Antibody Fv variants against the GST C-terminal domain of SMU_1296

An arginine on a short loop between helices marked the centre of the site, flanked by a glutamine and a proline and surrounded by charged side chains. The target was the GST C-terminal domain of SMU_1296, an uncharacterized GST-like protein from Streptococcus mutans serotype c. All structures and binding outcomes here were predictions, unsupported by any affinity measurement.

Target sequence: DWAQRTEVLNWLFWQMGAAPFVGGGFGHFFSYAPEKLEYPINRFTMETKRQLDLLNKELANKPYIAGEDYTIADIAIWSWYGRLAQDALYEGAYKFLALGTYQHLLDWTERIAQRPAVKRALEVDYKAIK

Starting Fv: VH: QVQLQESGPGLVKPSETLSLTCTVSGFSLSSALGHWVRQAPGKGLEWLGVIDGDGDYIYNTPFTSRLTISVDTSKNQFSLKLSSVTAADTAVYYCARVEHAALDHWGQGTLVTVSS VL: EIVLTQSPDFQSVTPKEKVTITCRASQSYGKLLHWYQQKPDQSPKLLIKHASTLESGIPSRFSGSGSGTDFTLTINSLEAEDAATYYCQQMSKLSLTFGQGTKLEIK

A model of the two together, with the target as the first chain:
């Protein structure tokens, strides 16, 4: 199904371009930089919230990012934005970004978190970190 | 409207396999998770396992050697097979959906009696 | 492995009174605790999700609270139709566990 394949690929490409601003940008300056630099934090916060708003609006009417089915696009996007929504990437970021206001994103995050394969993957990651 | 319905034989002989099907409507199993839960007469609720639309599953530990859960998303059905049953497996069997980490919709339940 | 212990196992209650049922988890998994009502010969019915969020269509006399390991279901001004068995349930990483149940009967 070419239309569905295109939708999946579009979201994969979106994520490849968008996620570095969350990890390399927001996450770095918010959590790991040797000092808190207000301008970079604010700049990457604005971009991160724009991305969260986009995802939240897209997820308002569909259970997964590319439509009715769970796809590799969800896997790729969830690894950053789902984990951010679980308050699992950067200490304090959930409250700072007001993640609670993105209800559709939160619903999507939890839907995926309950999938057996995701639960098993998170269990392995938790044990490896400790 | 979301509905789940269990179907299958109500009587199963000891040592045989209990087999049930849950047919769902009002949602797609490609987008939600199917659970099996049972309740022995006069007892509490016991979770058996979960399956997603891709066929990935988790079974409750005591049942891992006897339980098989499967899914057919094209028919909007998921099923339960419990092998080597005994009288202890007599229970009402429910199928249910998870949404928001909670079992928000349940089937009506079907009693399965294990008796010779 | 999570064990959910409810208290009390059984309570005979008077209409209009406030009823409190507790659920203690052996480990903390945040607020992934849910409450269900089961009337005789019926399927369980979701009442409260995520410790405190009332499910659509459930009367406002039901409320939930708690986090971590200690959770409470409260029925303000009990009604006769609330006679049922109540279960807490927690979703953990690889398992789903129910409490043993609390049966409420009307005096």
């Amino acid at each position: 199904d070419w239309a569905q394949r295109t939708e999946v690929l579009n979201w994969l490409f979106w994520q490849m371009g968008a996620a570095p601003f969350v990890g390399g940008g927001f996450g770095h300056f918010f959590s790991y930089a040797p000092e808190k630099l207000e301008y970079p934090i604010n700049r990457f916060t604005m971009e991160t919230k724009r991305q969260l708003d986009l995802l939240n609006k897209e997820l308002a009417n569909k259970p997964y990012i590319a439509g009715e089915d769970y796809t590799i696009a969800d896997i790729a996007i969830w690894s950053w934005y789902g984990r951010l929504a679980q308050d699992a990437l950067y200490e304090g970021a959930y409250k700072f970004l007001a993640l609670g206001t993105y209800q559709h994103l939160l619903d999507w995050t939890e839907r995926i978190a309950q999938r057996p394969a995701v639960k098993r993957a998170l269990e392995v990651d938790y044990k490896a970190i400790k | 409207q979301v509905q789940l319905q269990e179907s299958g034989p109500g009587l199963v002989k000891p040592s045989e396999t209990l087999s049930l099907t849950c047919t769902v409507s009002g949602f797609s199993l490609s987008s939600a998770l199917g659970h099996w839960v049972r309740q022995a007469p006069g007892k509490g609720l016991e979770w058996l396992g979960v399956i997603d639309g891709d066929g990935d599953y988790i079974y409750n530990t005591p049942f891992t050697s006897r339980l098989t859960i499967s899914v057919d998303t094209s028919k909007n059905q998921f099923s339960l097979k419990l092998s080597s049953v005994t009288a202890a497996d007599t229970a009402v069997y429910y199928c249910a959906r998870v949404e928001h980490a909670a079992l928000d919709h349940w089937g009506q339940g079907t009693l399965v009696t294990v008796s010779s | 492995e999570i064990v959910l212990t409810q208290s009390p196992d059984f309570q005979s209650v008077t209409p209009k009174e406030k009823v409190t049922i507790t659920c203690r988890a052996s480990q903390s998994y945040g607020k992934l605790l849910h409450w269900y009502q089961q009337k005789p010969d019926q399927s369980p019915k979701l009442l409260i999700k995520h410790a405190s969020t009332l499910e659509s269509g459930i009367p406002s006399r039901f409320s939930g609270s708690g986090s971590g390991t200690d959770f409470t279901l409260t029925i303000n001004s009990l009604e006769a139709e609330d006679a049922a068995t109540y279960y807490c349930q927690q979703m953990s990483k690889l398992s789903l566990t129910f409490g043993q149940g609390t049966k409420l009967e009307i005096k």

Residues were numbered sequentially along each chain, without an antibody numbering scheme. Each round was compared with the template, meaning the best design up to that point.

In round 1, heavy-chain D54V in CDR-H2 left predicted binding about the same. The aspartate had formed a salt bridge with the central arginine, target R115, which valine only grazed. Heavy-chain S31 also lost contact with target Y64. This salt bridge appeared dispensable, but the starting design remained the template.

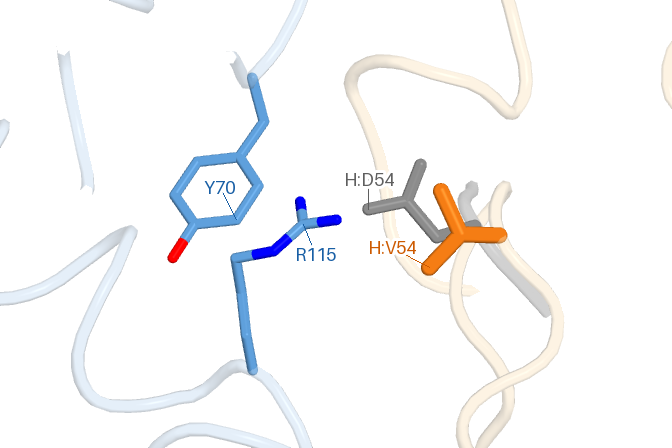
Heavy-chain D54V with target Y70 and R115, showing the old side chain in gray, the new one in orange and target residues in blue. Here and below, any dashes link polar atoms that lie close in one sampled model; the text follows the consensus of the predictions, so the two can differ.

Heavy-chain D56G, in round 2, was predicted to impair binding. This CDR-H2 aspartate had only brushed target P116 and A117, yet the variant could not be placed confidently on the target. Glycine may have made the loop too flexible.

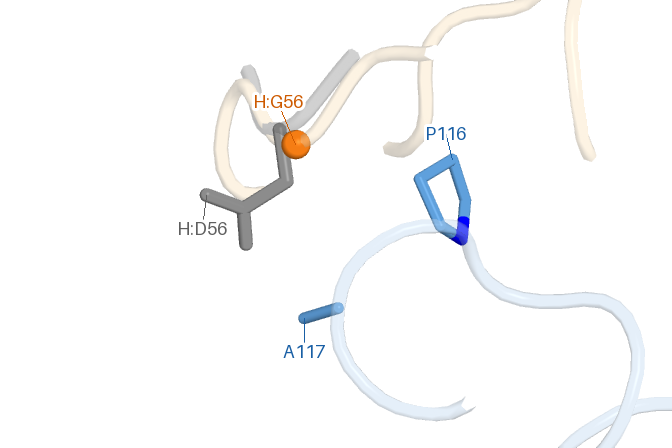
Heavy-chain D56G beside target P116 and A117.

With heavy-chain D56H in round 3, predicted binding was far weaker. Again no reliable complex emerged. As both a smaller and a larger residue fared poorly, the aspartate's charge or its influence on loop shape may have mattered more than its marginal contacts.

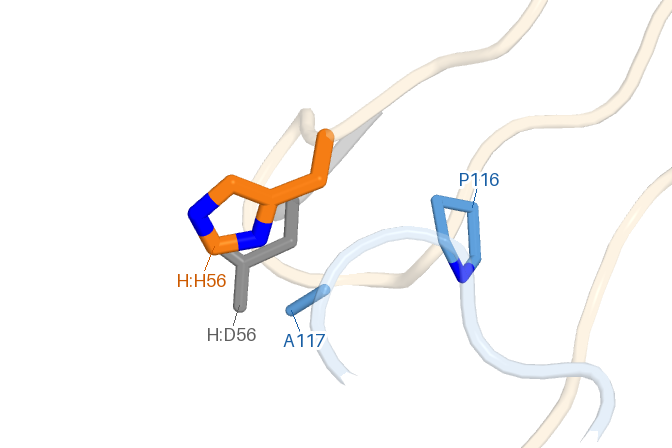
Heavy-chain D56H beside target P116 and A117.

The round 4 variant, heavy-chain S31M in CDR-H1, was predicted to bind more weakly. Serine had rested against target Y64 and shared a backbone hydrogen bond with it. The longer methionine may have crowded this edge of the site, although its position was uncertain.

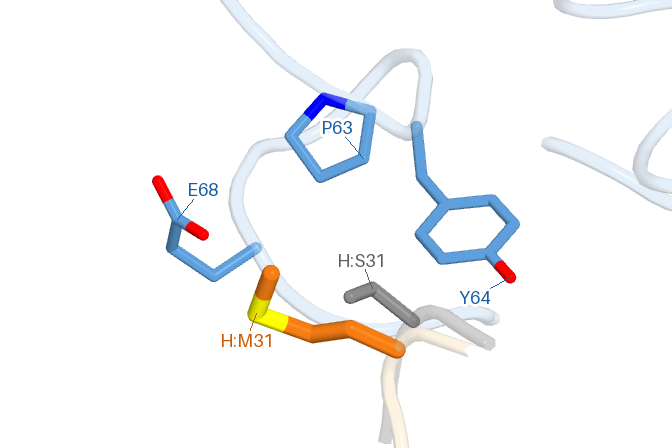
Heavy-chain S31M with target P63, Y64 and E68.

Round 5 introduced light-chain S92Y in CDR-L3, and predicted binding was weaker. Serine had made a backbone hydrogen bond to target K119, while the variant had no dependable binding geometry. A bulky ring could have shifted the backbone that supported this bond.

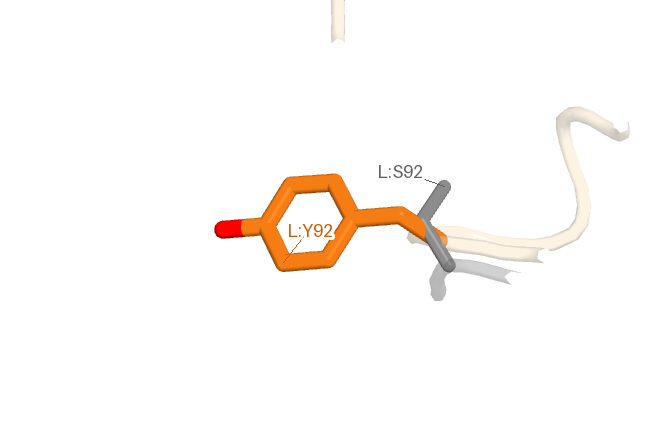
Light-chain S92Y laid onto the earlier design's pose, with no target residue close enough to be drawn.

In round 6, the adjacent mutation light-chain K93V was predicted to impair binding. Lysine had lain at the fringe of target K119, E123 and Y126, and the valine variant could not be positioned reliably. Such faint contacts did not explain the loss.

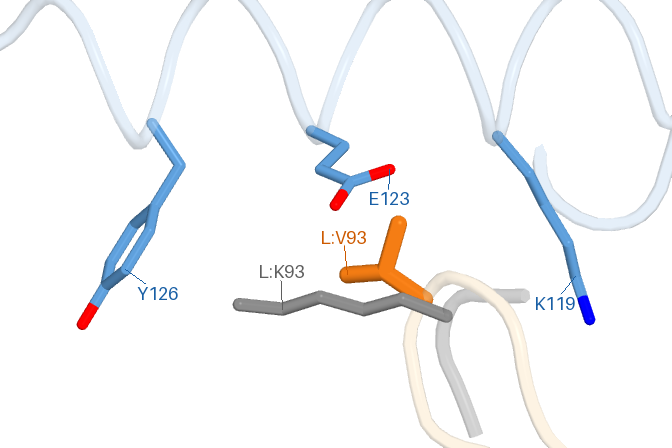
Light-chain K93V with target K119, E123 and Y126.

Heavy-chain D52E in CDR-H2 made predicted binding far weaker in round 7. Aspartate had nestled against target R115 and P116, forming a salt bridge with the arginine. Glutamate kept the charge but gave no trustworthy complex, suggesting that its extra methylene misplaced the carboxylate.

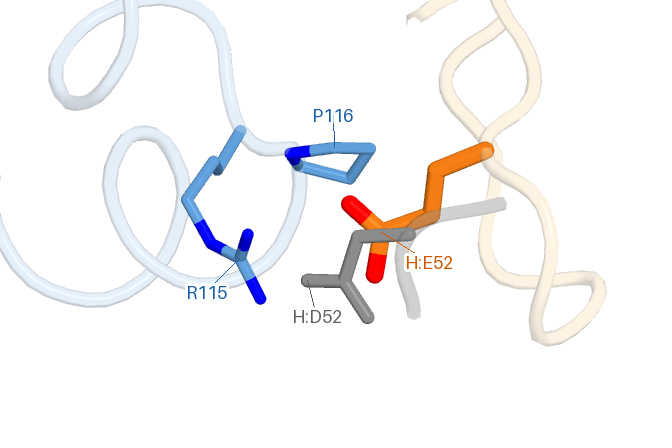
Heavy-chain D52E beside target R115 and P116.

In round 8, light-chain L32K in CDR-L1 was predicted to improve binding, and the variant became the template. Leucine had skimmed target E110, and lysine made no persistent target contact. Elsewhere, heavy-chain H100 gained packing against target R111, light-chain M91 met target Q114, and light-chain K93 gained a backbone hydrogen bond to target K119. Heavy-chain S31 lost its hold on target Y64, and heavy-chain E99 its salt bridge with target R111. The benefit may have come from this rearrangement or from longer-range attraction between lysine and the acidic target E110.

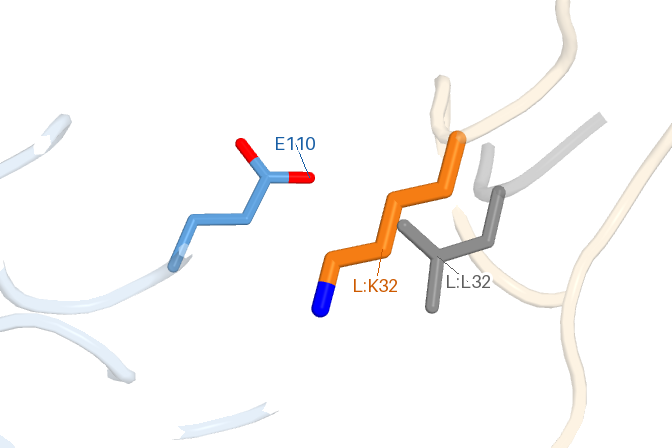
Light-chain L32K near target E110.

Predicted binding was essentially unchanged by light-chain K93A in round 9, and the mutation was not kept. Alanine preserved the backbone hydrogen bond to target K119, so the lysine side chain seemed unnecessary here. The earlier loss with valine might have reflected its branched shape, although the templates differed.

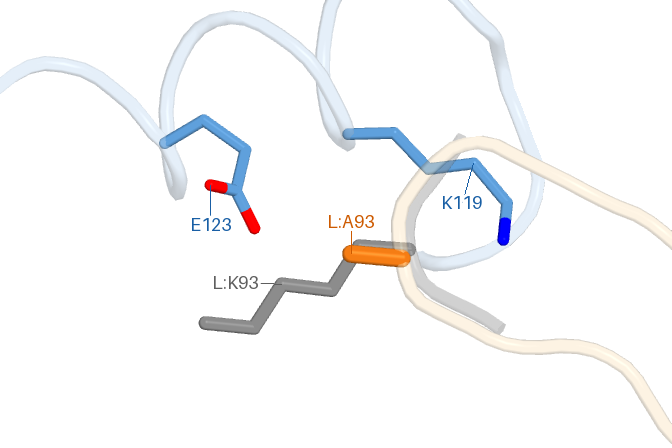
Light-chain K93A with target K119 and E123.

The round 10 variant, light-chain M91N in CDR-L3, was predicted to bind more tightly and replaced the template. Methionine had leaned on target Q114 and K119, whereas asparagine hydrogen-bonded to Q114. Heavy-chain D56 gained packing against target P116, while light-chain S92 and K93 lost their backbone hydrogen bonds to target K119. An amide can both donate and accept hydrogen bonds, which plausibly made it a better partner for glutamine.

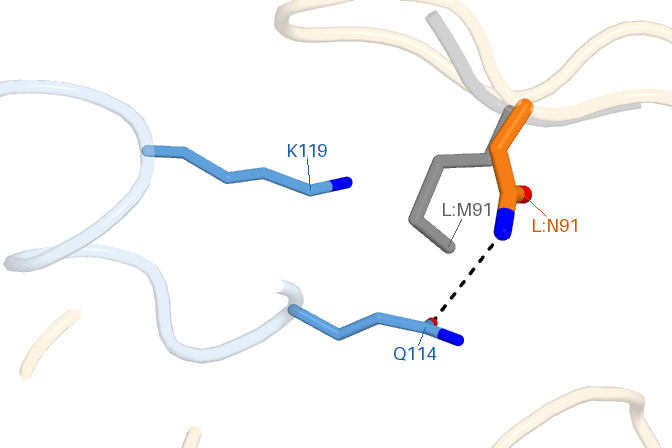
Light-chain M91N with target Q114 and K119.

Heavy-chain D52M, in round 11, was predicted to impair binding. Methionine still lay against target R115 and P116 but could not form a salt bridge, and the bridge from heavy-chain D54 to that arginine also disappeared. Packing was lost at target P63 and R111 as well. A new salt bridge from heavy-chain D56 to target R120 and added packing at target E110 did not compensate, suggesting that the central arginine needed an acidic partner.

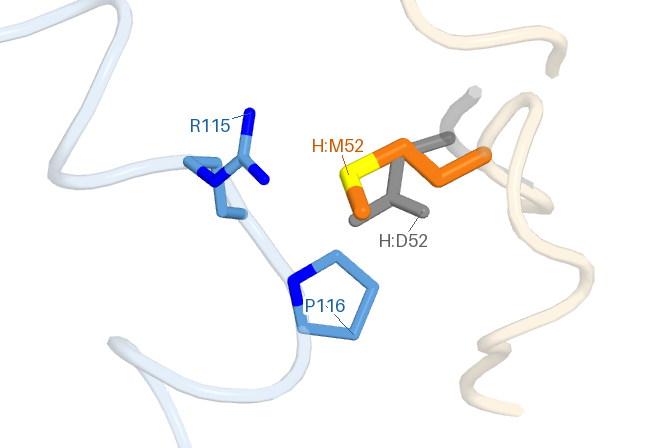
Heavy-chain D52M beside target R115 and P116.

With heavy-chain H100I in CDR-H3 in round 12, predicted binding was stronger, and the mutation joined the template. Histidine had contacted target D107 and R111, with a backbone hydrogen bond to target Q114. Isoleucine instead sat against target D107 and E110, and heavy-chain A101 also settled onto that glutamate. A compact aliphatic group may have fitted better against the carbon portions of these helical side chains.

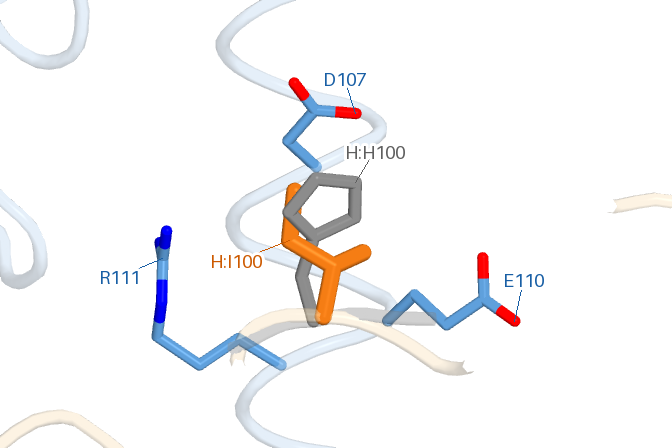
Heavy-chain H100I with target D107, E110 and R111.

In round 13, the heavy-chain D52R variant was predicted to bind far more weakly. Aspartate had paired with target R115 and touched target P116, whereas arginine yielded no credible arrangement. A long, positive side chain facing another arginine probably brought both repulsion and crowding.

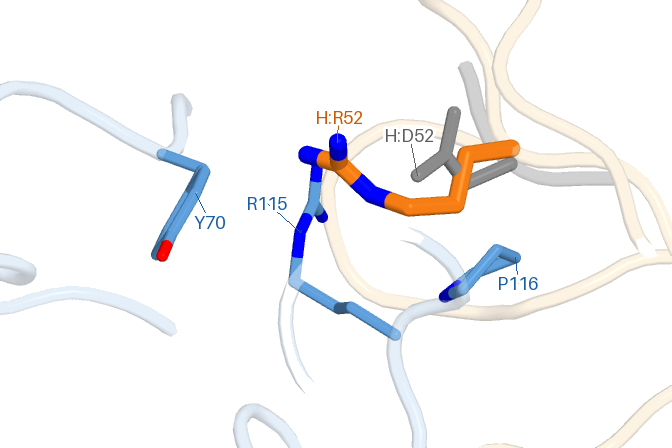
Heavy-chain D52R laid onto the earlier design's pose, with target Y70, R115 and P116.

Round 14 brought heavy-chain I100W, which was predicted to impair binding severely. Tryptophan kept contact with target D107 but exchanged target E110 for R111, much like the earlier histidine. Heavy-chain S30 and S31 gained hydrogen bonds to target D69 and Y64, respectively, while heavy-chain D56 left target P116. The large ring may have pushed the Fv into a less favorable fit despite the added bonds.

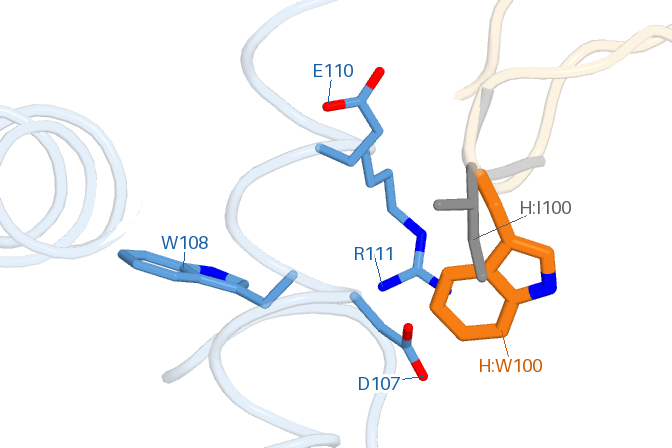
Heavy-chain I100W with target D107, W108, E110 and R111.

Heavy-chain L33Y in CDR-H1 had little effect on predicted binding in round 15 and was not carried forward. Leucine had touched target Q114. Tyrosine extended across target Q114, R115 and P116 and hydrogen-bonded to the backbone of target R111, but heavy-chain D52 lost its salt bridge with target R115. The gains and the loss may have cancelled.

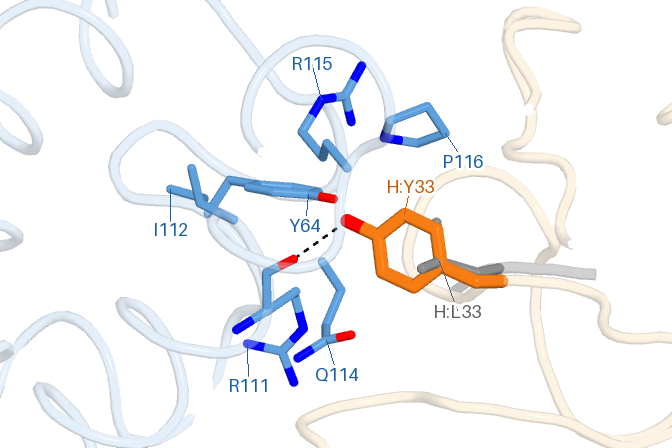
Heavy-chain L33Y with target Y64, R111, I112, Q114, R115 and P116.

In round 16, heavy-chain D54E gave about the same predicted binding, leaving the template unchanged. The salt bridge with target R115 gave way to a glancing contact. As with valine, losing this pairing seemed to cost little, perhaps because heavy-chain D52 still faced the arginine.

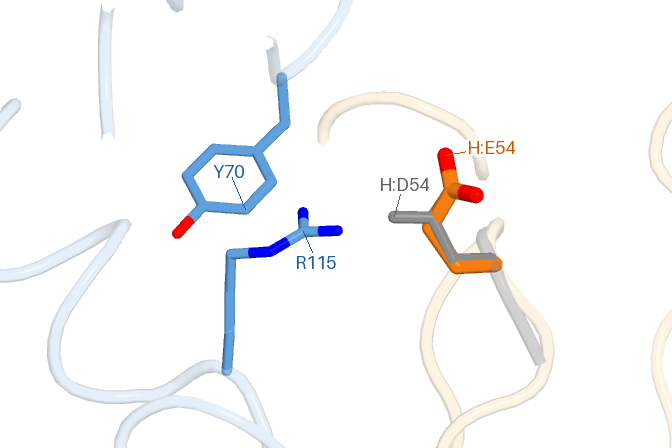
Heavy-chain D54E with target Y70 and R115.

The best design was the round 12 variant, which combined light-chain L32K, light-chain M91N and heavy-chain H100I. It was predicted to bind far more tightly than the starting Fv, and its interface was modelled with confidence.

Final Fv: VH: QVQLQESGPGLVKPSETLSLTCTVSGFSLSSALGHWVRQAPGKGLEWLGVIDGDGDYIYNTPFTSRLTISVDTSKNQFSLKLSSVTAADTAVYYCARVEIAALDHWGQGTLVTVSS VL: EIVLTQSPDFQSVTPKEKVTITCRASQSYGKKLHWYQQKPDQSPKLLIKHASTLESGIPSRFSGSGSGTDFTLTINSLEAEDAATYYCQQNSKLSLTFGQGTKLEIK

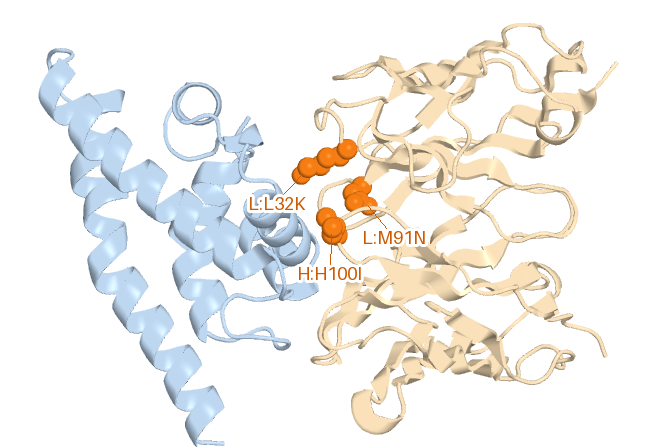
The whole final complex, with the target in pale blue, the binder in pale orange and side chains that differ from the start as orange spheres.

Overall, the predictions favored a short acidic side chain, heavy-chain D52, against target R115 and P116, with aspartate also retained at heavy-chain 56. Along the adjoining helix they favored a compact aliphatic residue at heavy-chain 100 against target D107 and E110, a small amide at light-chain 91 for target Q114, and lysine over leucine at light-chain 32. Heavy-chain 33 and 54 tolerated the replacements tried.

Other positions supported the final interface but were never varied. Heavy-chain E99 again formed a salt bridge with target R111, and light-chain H50 and heavy-chain A101 met target E110. Heavy-chain Y57 made a backbone hydrogen bond to target R120, while the hydrophobic heavy-chain I58 and light-chain L94 together covered target P116, K119 and R120.

The predictions disfavored longer side chains at heavy-chain 52 whatever their charge, glycine or histidine at heavy-chain 56, and tryptophan at heavy-chain 100. They also argued against valine at light-chain 93 and against bulky replacements for the serines at heavy-chain 31 and light-chain 92.